The target is a DUF2135 domain-containing protein from Methylobacterium: MRTLAAVCLIALLCAGPATAEDFWSGSKSSLKAAAAAGTQALGEYEAAERAASEAWERLPFAARRAMFVSRKAALYGDYERRPSNVFAPGEPLMSYVEPVGFGYRKAGDTYTFEGTIDFAIKKRSGEVLGEQKAFQSYSLSTHARAREFFLNLTLSLSGAPPGDYVLVFTLNDTVRRASAEVEQPFTIQGEAAQTP

The starting binder is a nanobody (VHH): EVQLVESGGGLVQAGGSLRLSCAASGFTIDDYLMGWYRQAPGKQRVVVASINRFFPPSYSNSVKGRFTISRDNAKNTVYLQMNSLKPEDTAVYYCAKRPILEVDTTGKDNIYWGQGTQVTVSS

Folding the sequences together gives this model.
Amino acid sequence: MRTLAAVCLIALLCAGPATAEDFWSGSKSSLKAAAAAGTQALGEYEAAERAASEAWERLPFAARRAMFVSRKAALYGDYERRPSNVFAPGEPLMSYVEPVGFGYRKAGDTYTFEGTIDFAIKKRSGEVLGEQKAFQSYSLSTHARAREFFLNLTLSLSGAPPGDYVLVFTLNDTVRRASAEVEQPFTIQGEAAQTP
Amino acid sequence: EVQLVESGGGLVQAGGSLRLSCAASGFTIDDYLMGWYRQAPGKQRVVVASINRFFPPSYSNSVKGRFTISRDNAKNTVYLQMNSLKPEDTAVYYCAKRPILEVDTTGKDNIYWGQGTQVTVSS
């Protein structure tokens, strides 16, 4: 998809010499060479994409990146990592997660990947405070086996006492019937510094 | 269709009590972060109390000890018991539904608001 077209871009110079055909012949020859180089580069890129797709099929389903973020990402890779995992009481927990190795279901000329998300809240000790299974889902269909996929996950909690917790996401790929677990430790700030 | 219908507001003397109700339909309140918010004239809407199934209820400092949020899952209804009311509690009170966890591709805040119910506390 990326353009190296600037290298292949030849500015047409209409200088109006006595041999306009020679100029155009030289320009046509340069344009033909640029077009041939572009065709070969595209072929090489498409071969690399096929190799990447084959490697993708061998990947386990997993979360390649998972982090708390300061804001929701607008695009794949557009994350702003939160500088700490210490939250104020009632502050939303925002996560950015990149699932990889998910499967595709083909229907005609479209590819679909889909999944569900579970979560649990635990104390650092391992005590499970609560969980919710399959409460959210996603399903995306495109004409390509899209690999650049991300999730913005926002957990809105209130009433959590100050202390150390773990947010656990389970991503379930319903096409491959595989799961990936992400653990994100966090701390709810104590109130000792607050005057009522 | 999601609906939140607040009731129970009115005029009350300082020191009095009111109980607000929020009848929910189209979803199960136990699956969400439910809350009461209020908006005094000329002020921003602020959280008063919230409840979820994971942790004890949460309250703003201005209402702790005086207000109690509760829910009745069988009636799919959230309540706010307001005791020891003060003139500064005068506001429109809104019930709100917020997802506990949301998968979001739009960046939009997913709070669903009720229509609100007026509470007026006279001195």

The site consists of target strands and their adjoining loops. The binder's CDR3 pairs backbone to backbone with target Asn152, Thr154 and Ser156, resting side chains on a hydrophobic surface around target Phe119, with target Lys72 nearby. CDR2 meets the target's Leu129–Gln132 strand and Leu157–Pro161 loop. Residues are numbered sequentially along each chain rather than by an antibody scheme.

All structures and effects described here are computed predictions, unverified by experiment. Every substitution is in the binder, and each variant is compared with the parent sequence, meaning the best design so far.

Ile100Leu, in CDR3, scores about level with the parent sequence. Leucine keeps the backbone hydrogen bond to target Ser156 and the contact with target Phe119 but loses target Leu157, while binder Leu101 picks up target Ile117. Either isomer seems to suit this nonpolar surface, and isoleucine stays.

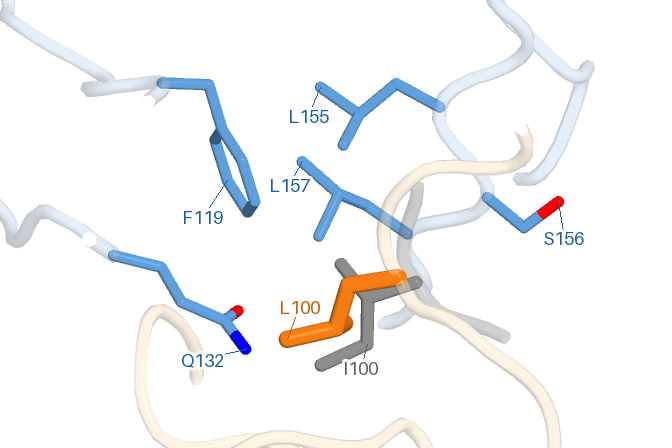
Ile100Leu near target Phe119, Ser156 and Leu157, with the old side chain gray, the new one orange and target residues blue. Here and below, any dashes link polar atoms that lie close in one sampled model; the text follows the consensus of the predictions, so the two can differ.

Leu101Asn makes the nanobody far less likely to bind, by the model. In the parent sequence, this CDR3 leucine nestles among target Phe119, Phe135, Leu153, Thr154, Leu155 and Phe169. The variant cannot be placed reliably, but a polar amide is probably a poor match for such a hydrophobic pocket.

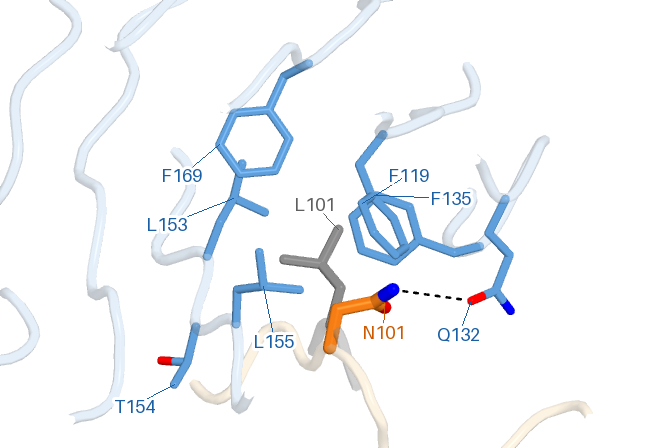
Leu101Asn with target Phe119, Phe135, Leu153, Leu155 and Phe169.

Phe54Met, in CDR2, leaves predicted affinity essentially unchanged. Methionine lies against target Phe119 and Gly130, as the ring does, and also reaches target Ile121. A flexible nonpolar chain apparently serves as well as an aromatic one, and the parent sequence is kept.

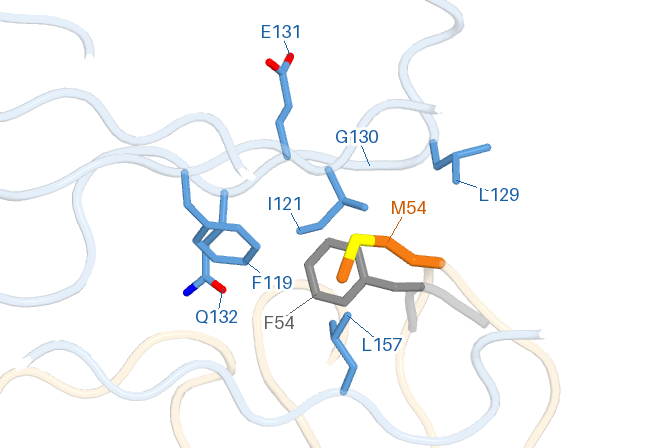
Phe54Met beside target Phe119, Ile121 and Gly130.

With Asp104Asn, in CDR3, predicted affinity increases. The salt bridge to target Lys72 disappears, but asparagine keeps the backbone pairing with target Asn152, adds a side-chain hydrogen bond to that residue's backbone and touches target Leu151. Binder Thr105 now hydrogen bonds to target Lys72. These gains plausibly outweigh the lost charge pair, and the variant becomes the parent sequence.

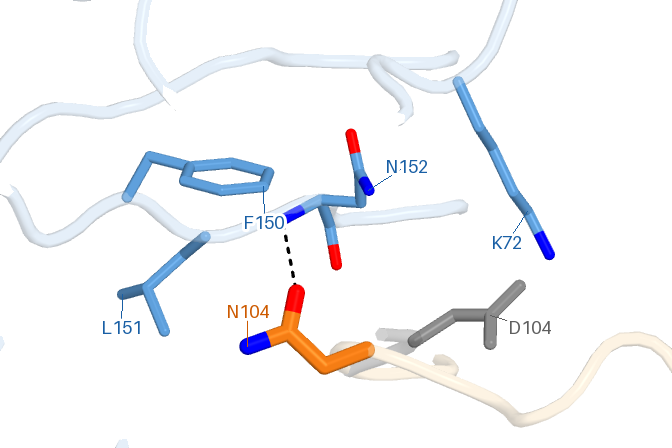
Asp104Asn with target Lys72, Leu151 and Asn152.

Ser58Phe/Asn104Asp is predicted to bind more tightly and is carried forward. In CDR2, Ser58 only grazes the target, whereas phenylalanine covers target Pro89, Gly90 and Ser158. Binder Pro56 gains backbone hydrogen bonds to target Ser158 and Gly159, while binder Ser50, Asn52 and Arg53 lose hydrogen bonds. The restored Asp104 regains its salt bridge and hydrogen bonds to target Asn152 through its side chain. The new parent sequence differs from the start only by Phe58, so the net gain belongs to that substitution, probably because the ring buries loop surface beyond serine's reach.

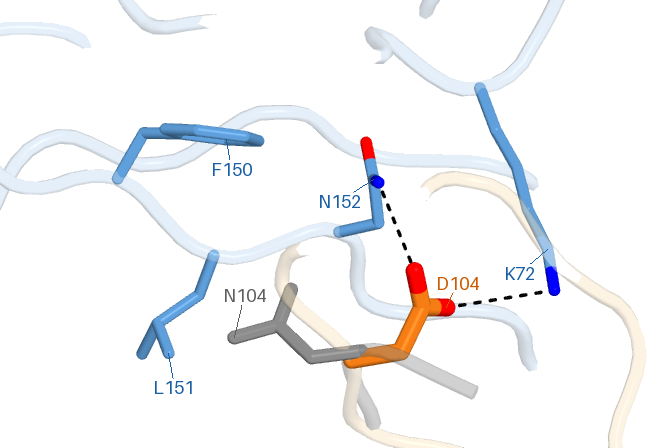
Asn104Asp with target Lys72, Leu151 and Asn152.

Phe55Met/Glu102Ile scores far below the parent sequence. It removes a CDR2 ring seated on target Ile121, Leu129, Leu157 and Ala160, along with a CDR3 salt bridge to target Lys72. No dependable structure emerges for the variant, and either substitution could be responsible.

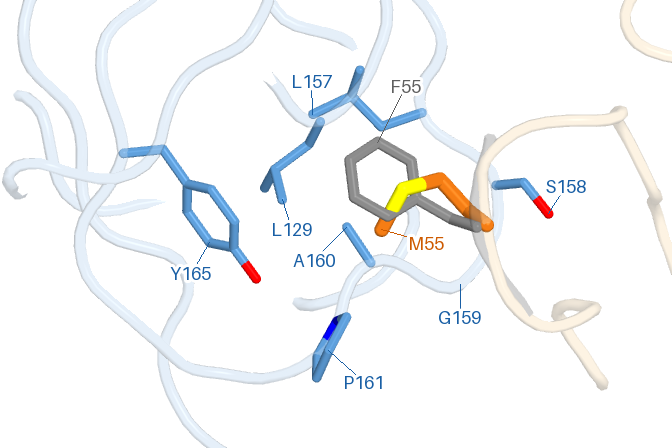
Phe55Met, overlaid on the parent sequence's pose, near target Leu129, Leu157 and Ala160.

Thr105Pro, in CDR3, is expected to hurt severely. Threonine rests on target Phe149, whereas proline merely brushes target Phe150 and Asn152. Farther away, binder Pro56 loses its hydrogen bonds and binder Phe58 leaves target Gly90. Proline's rigid backbone may distort the end of the paired strand and shift the whole binder.

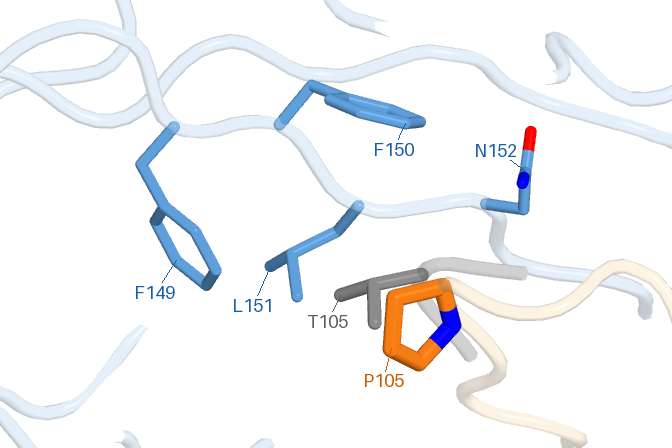
Thr105Pro beside target Phe149, Phe150 and Asn152.

Predicted affinity decreases sharply with Phe58Met/Ile100Val. Valine preserves isoleucine's contacts with target Phe119 and Ser156. Methionine, however, retains only target Ser158, giving up target Pro89 and Gly90, and the binder's Pro56 hydrogen bonds go too. This points toward the missing ring, although the substitutions are not tested separately.

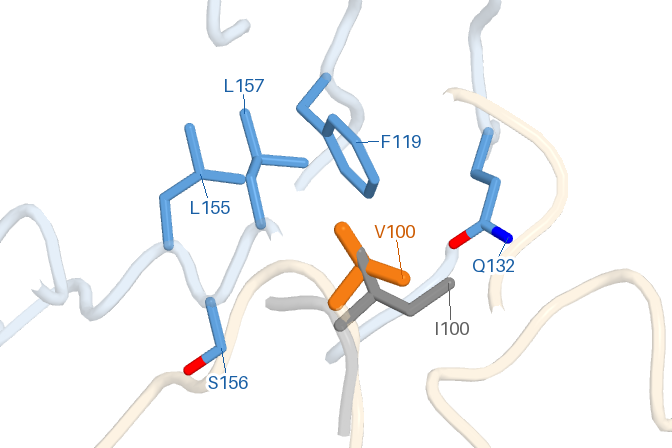
Ile100Val with target Phe119, Leu155 and Ser156.

Ile100Leu/Asp104Ser is predicted to bind more weakly. Both positions keep their backbone pairing, but Leu100 no longer meets target Phe119, and Ser104 lacks the salt bridge to target Lys72 and the side-chain hydrogen bond to target Asn152. Since Ile100Leu alone is neutral in the starting design, the shorter serine is the likelier cause.

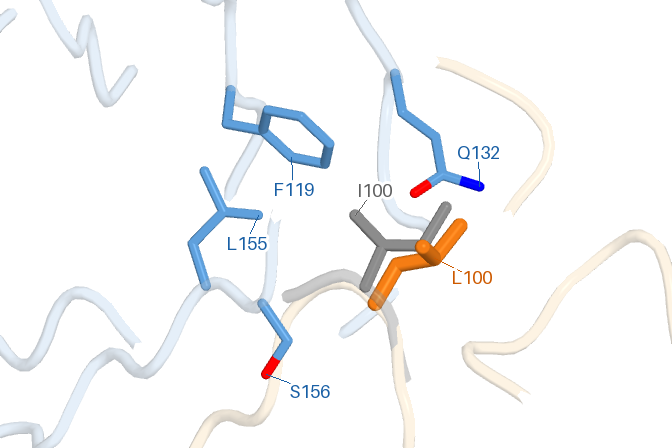
Ile100Leu near target Phe119, Leu155 and Ser156.

Phe55Val/Asp104Gly is much less likely to bind, by the model. Valine touches target Leu157, Gly159 and Ala160 but falls short of target Ile121 and Leu129. Glycine keeps only the backbone bond to target Asn152, and binder Pro56 again loses its hydrogen bonds. Reduced hydrophobic coverage and a looser CDR3 may both contribute.

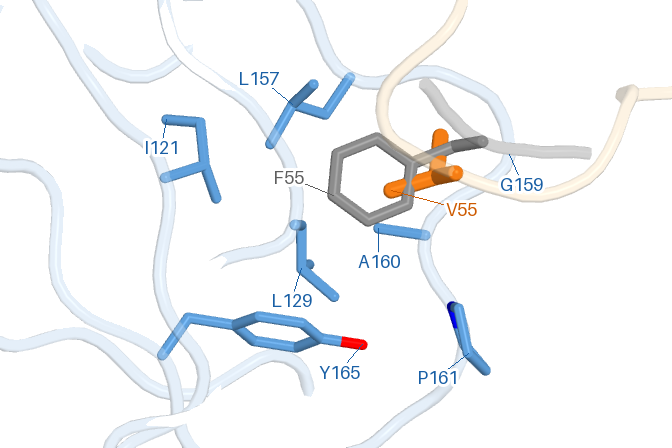
Phe55Val with target Ile121, Leu129, Leu157 and Ala160.

Asp104Ile on its own scores far below the parent sequence. Its contacts are unknown because the bound arrangement is uncertain. A branched, nonpolar side chain cannot make the polar interactions that aspartate or asparagine offers around target Lys72 and Asn152, which may explain the drop.

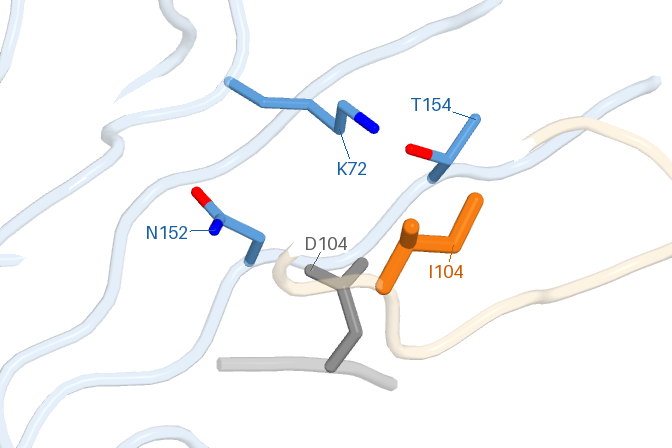
Asp104Ile near target Lys72, Asn152 and Thr154.

Leu33Tyr/Glu102Tyr is expected to hurt greatly. In the parent sequence, Leu33 of CDR1 touches target Ser158, while Glu102 pairs with the target's Thr154 backbone and Lys72 side chain. The bulky rings may crowd the interface, but without a trustworthy model of this complex the cause remains open.

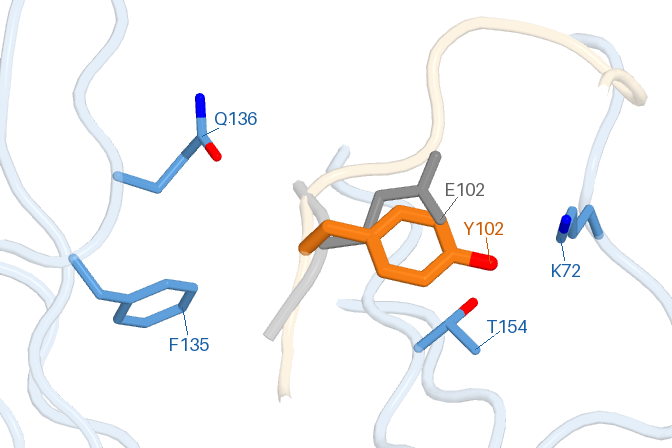
Glu102Tyr with target Lys72, Gln136 and Thr154.

For Arg98Asn/Ile100Asp, both in CDR3, predicted affinity decreases steeply. Arg98 has only a marginal contact with target Ser156, and asparagine makes no consistent one. Asp100 keeps the backbone bond to that serine but loses target Phe119. A charge beside this hydrophobic surface is probably costly, though arginine could also matter for the loop's shape.

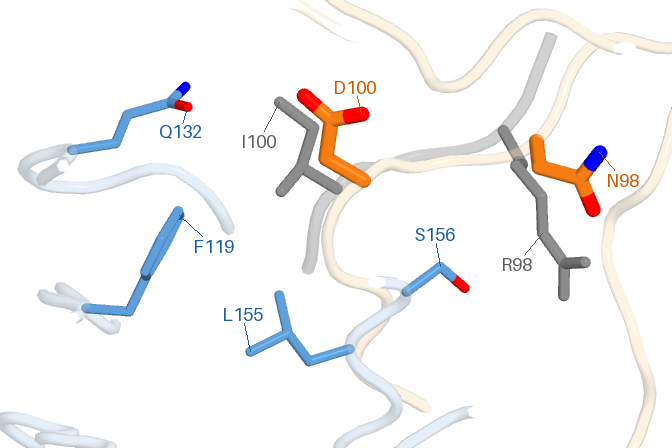
Arg98Asn/Ile100Asp near target Phe119, Gln132 and Ser156.

Phe58Ser/Gly107Asp is predicted to bind far more weakly. Serine abandons target Pro89 and Gly90, and hydrogen bonds from binder Ser50 and Asn52 return in place of those from Pro56. In CDR3, position 107 hardly engages the target with either residue, though Asp104 loses its side-chain hydrogen bond to target Asn152. The result fits a reversal of the Phe58 gain, without excluding a cost from Asp107.

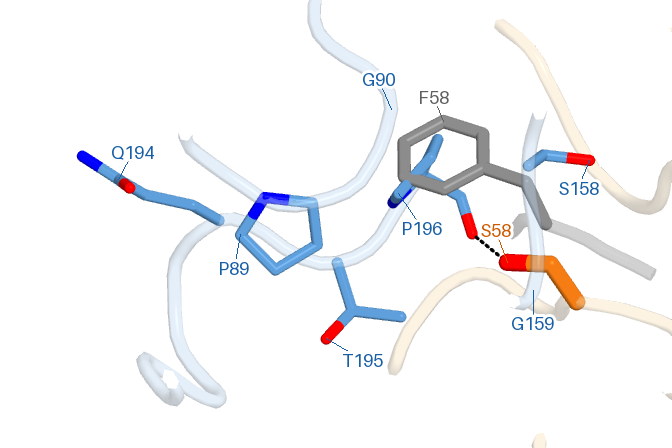
Phe58Ser beside target Pro89, Gly90, Ser158 and Gly159.

Pro99Ala/Glu102Asp, in CDR3, scores above the parent sequence and replaces it. Position 99 stays at the fringe of the interface. The shorter Asp102 keeps the backbone bond to target Thr154 but loses the salt bridge to target Lys72, while binder Val103 gains target Leu151. These contacts do not clearly explain the improvement, and neither substitution can be credited alone.

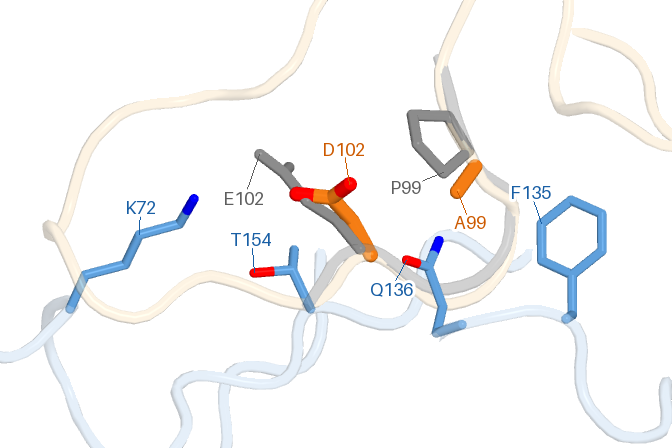
Pro99Ala/Glu102Asp with target Lys72, Phe135, Gln136 and Thr154.

The best design overall carries Ser58Phe/Pro99Ala/Glu102Asp, scores far above the start and has a confidently predicted interface: EVQLVESGGGLVQAGGSLRLSCAASGFTIDDYLMGWYRQAPGKQRVVVASINRFFPPFYSNSVKGRFTISRDNAKNTVYLQMNSLKPEDTAVYYCAKRAILDVDTTGKDNIYWGQGTQVTVSS

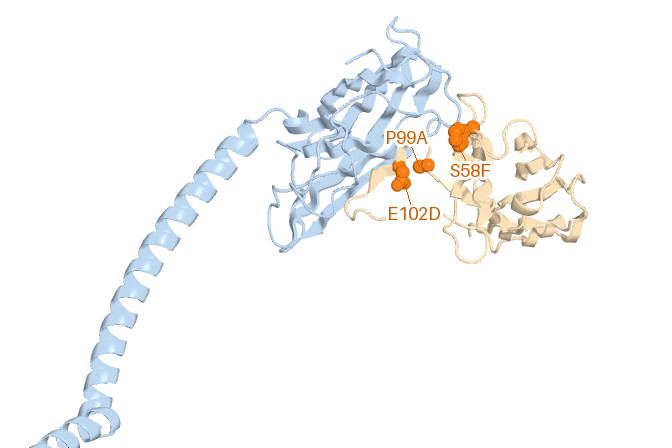
The final complex, with the target pale blue, the binder pale orange and the Ser58Phe/Pro99Ala/Glu102Asp side chains as orange spheres.

The predictions favor a binder whose CDR3 positions 100, 102 and 104 pair with the backbone of target Ser156, Thr154 and Asn152. Along that strand, nonpolar side chains cover the target surface around Ile117, Phe119 and Leu153: isoleucine or leucine at 100, leucine at 101 and the unvaried valine at 103. Position 104 does best with aspartate or asparagine, which can hydrogen bond to target Asn152. Position 102 is acidic in every favored design, although its salt bridge appears dispensable. In CDR2, the predictions favor phenylalanine at 58 against target Pro89 and Gly90, and probably at 55 against target Ile121 and Leu129, while 54 also accepts methionine.

The clearest things to avoid are a polar residue such as asparagine at binder position 101, isoleucine at 104 and proline at 105. Combined substitutions also argue, less directly, against a charge at 100, removing the ring at 55 or 58, very small residues at 104, and bulky replacements at 33 or 102.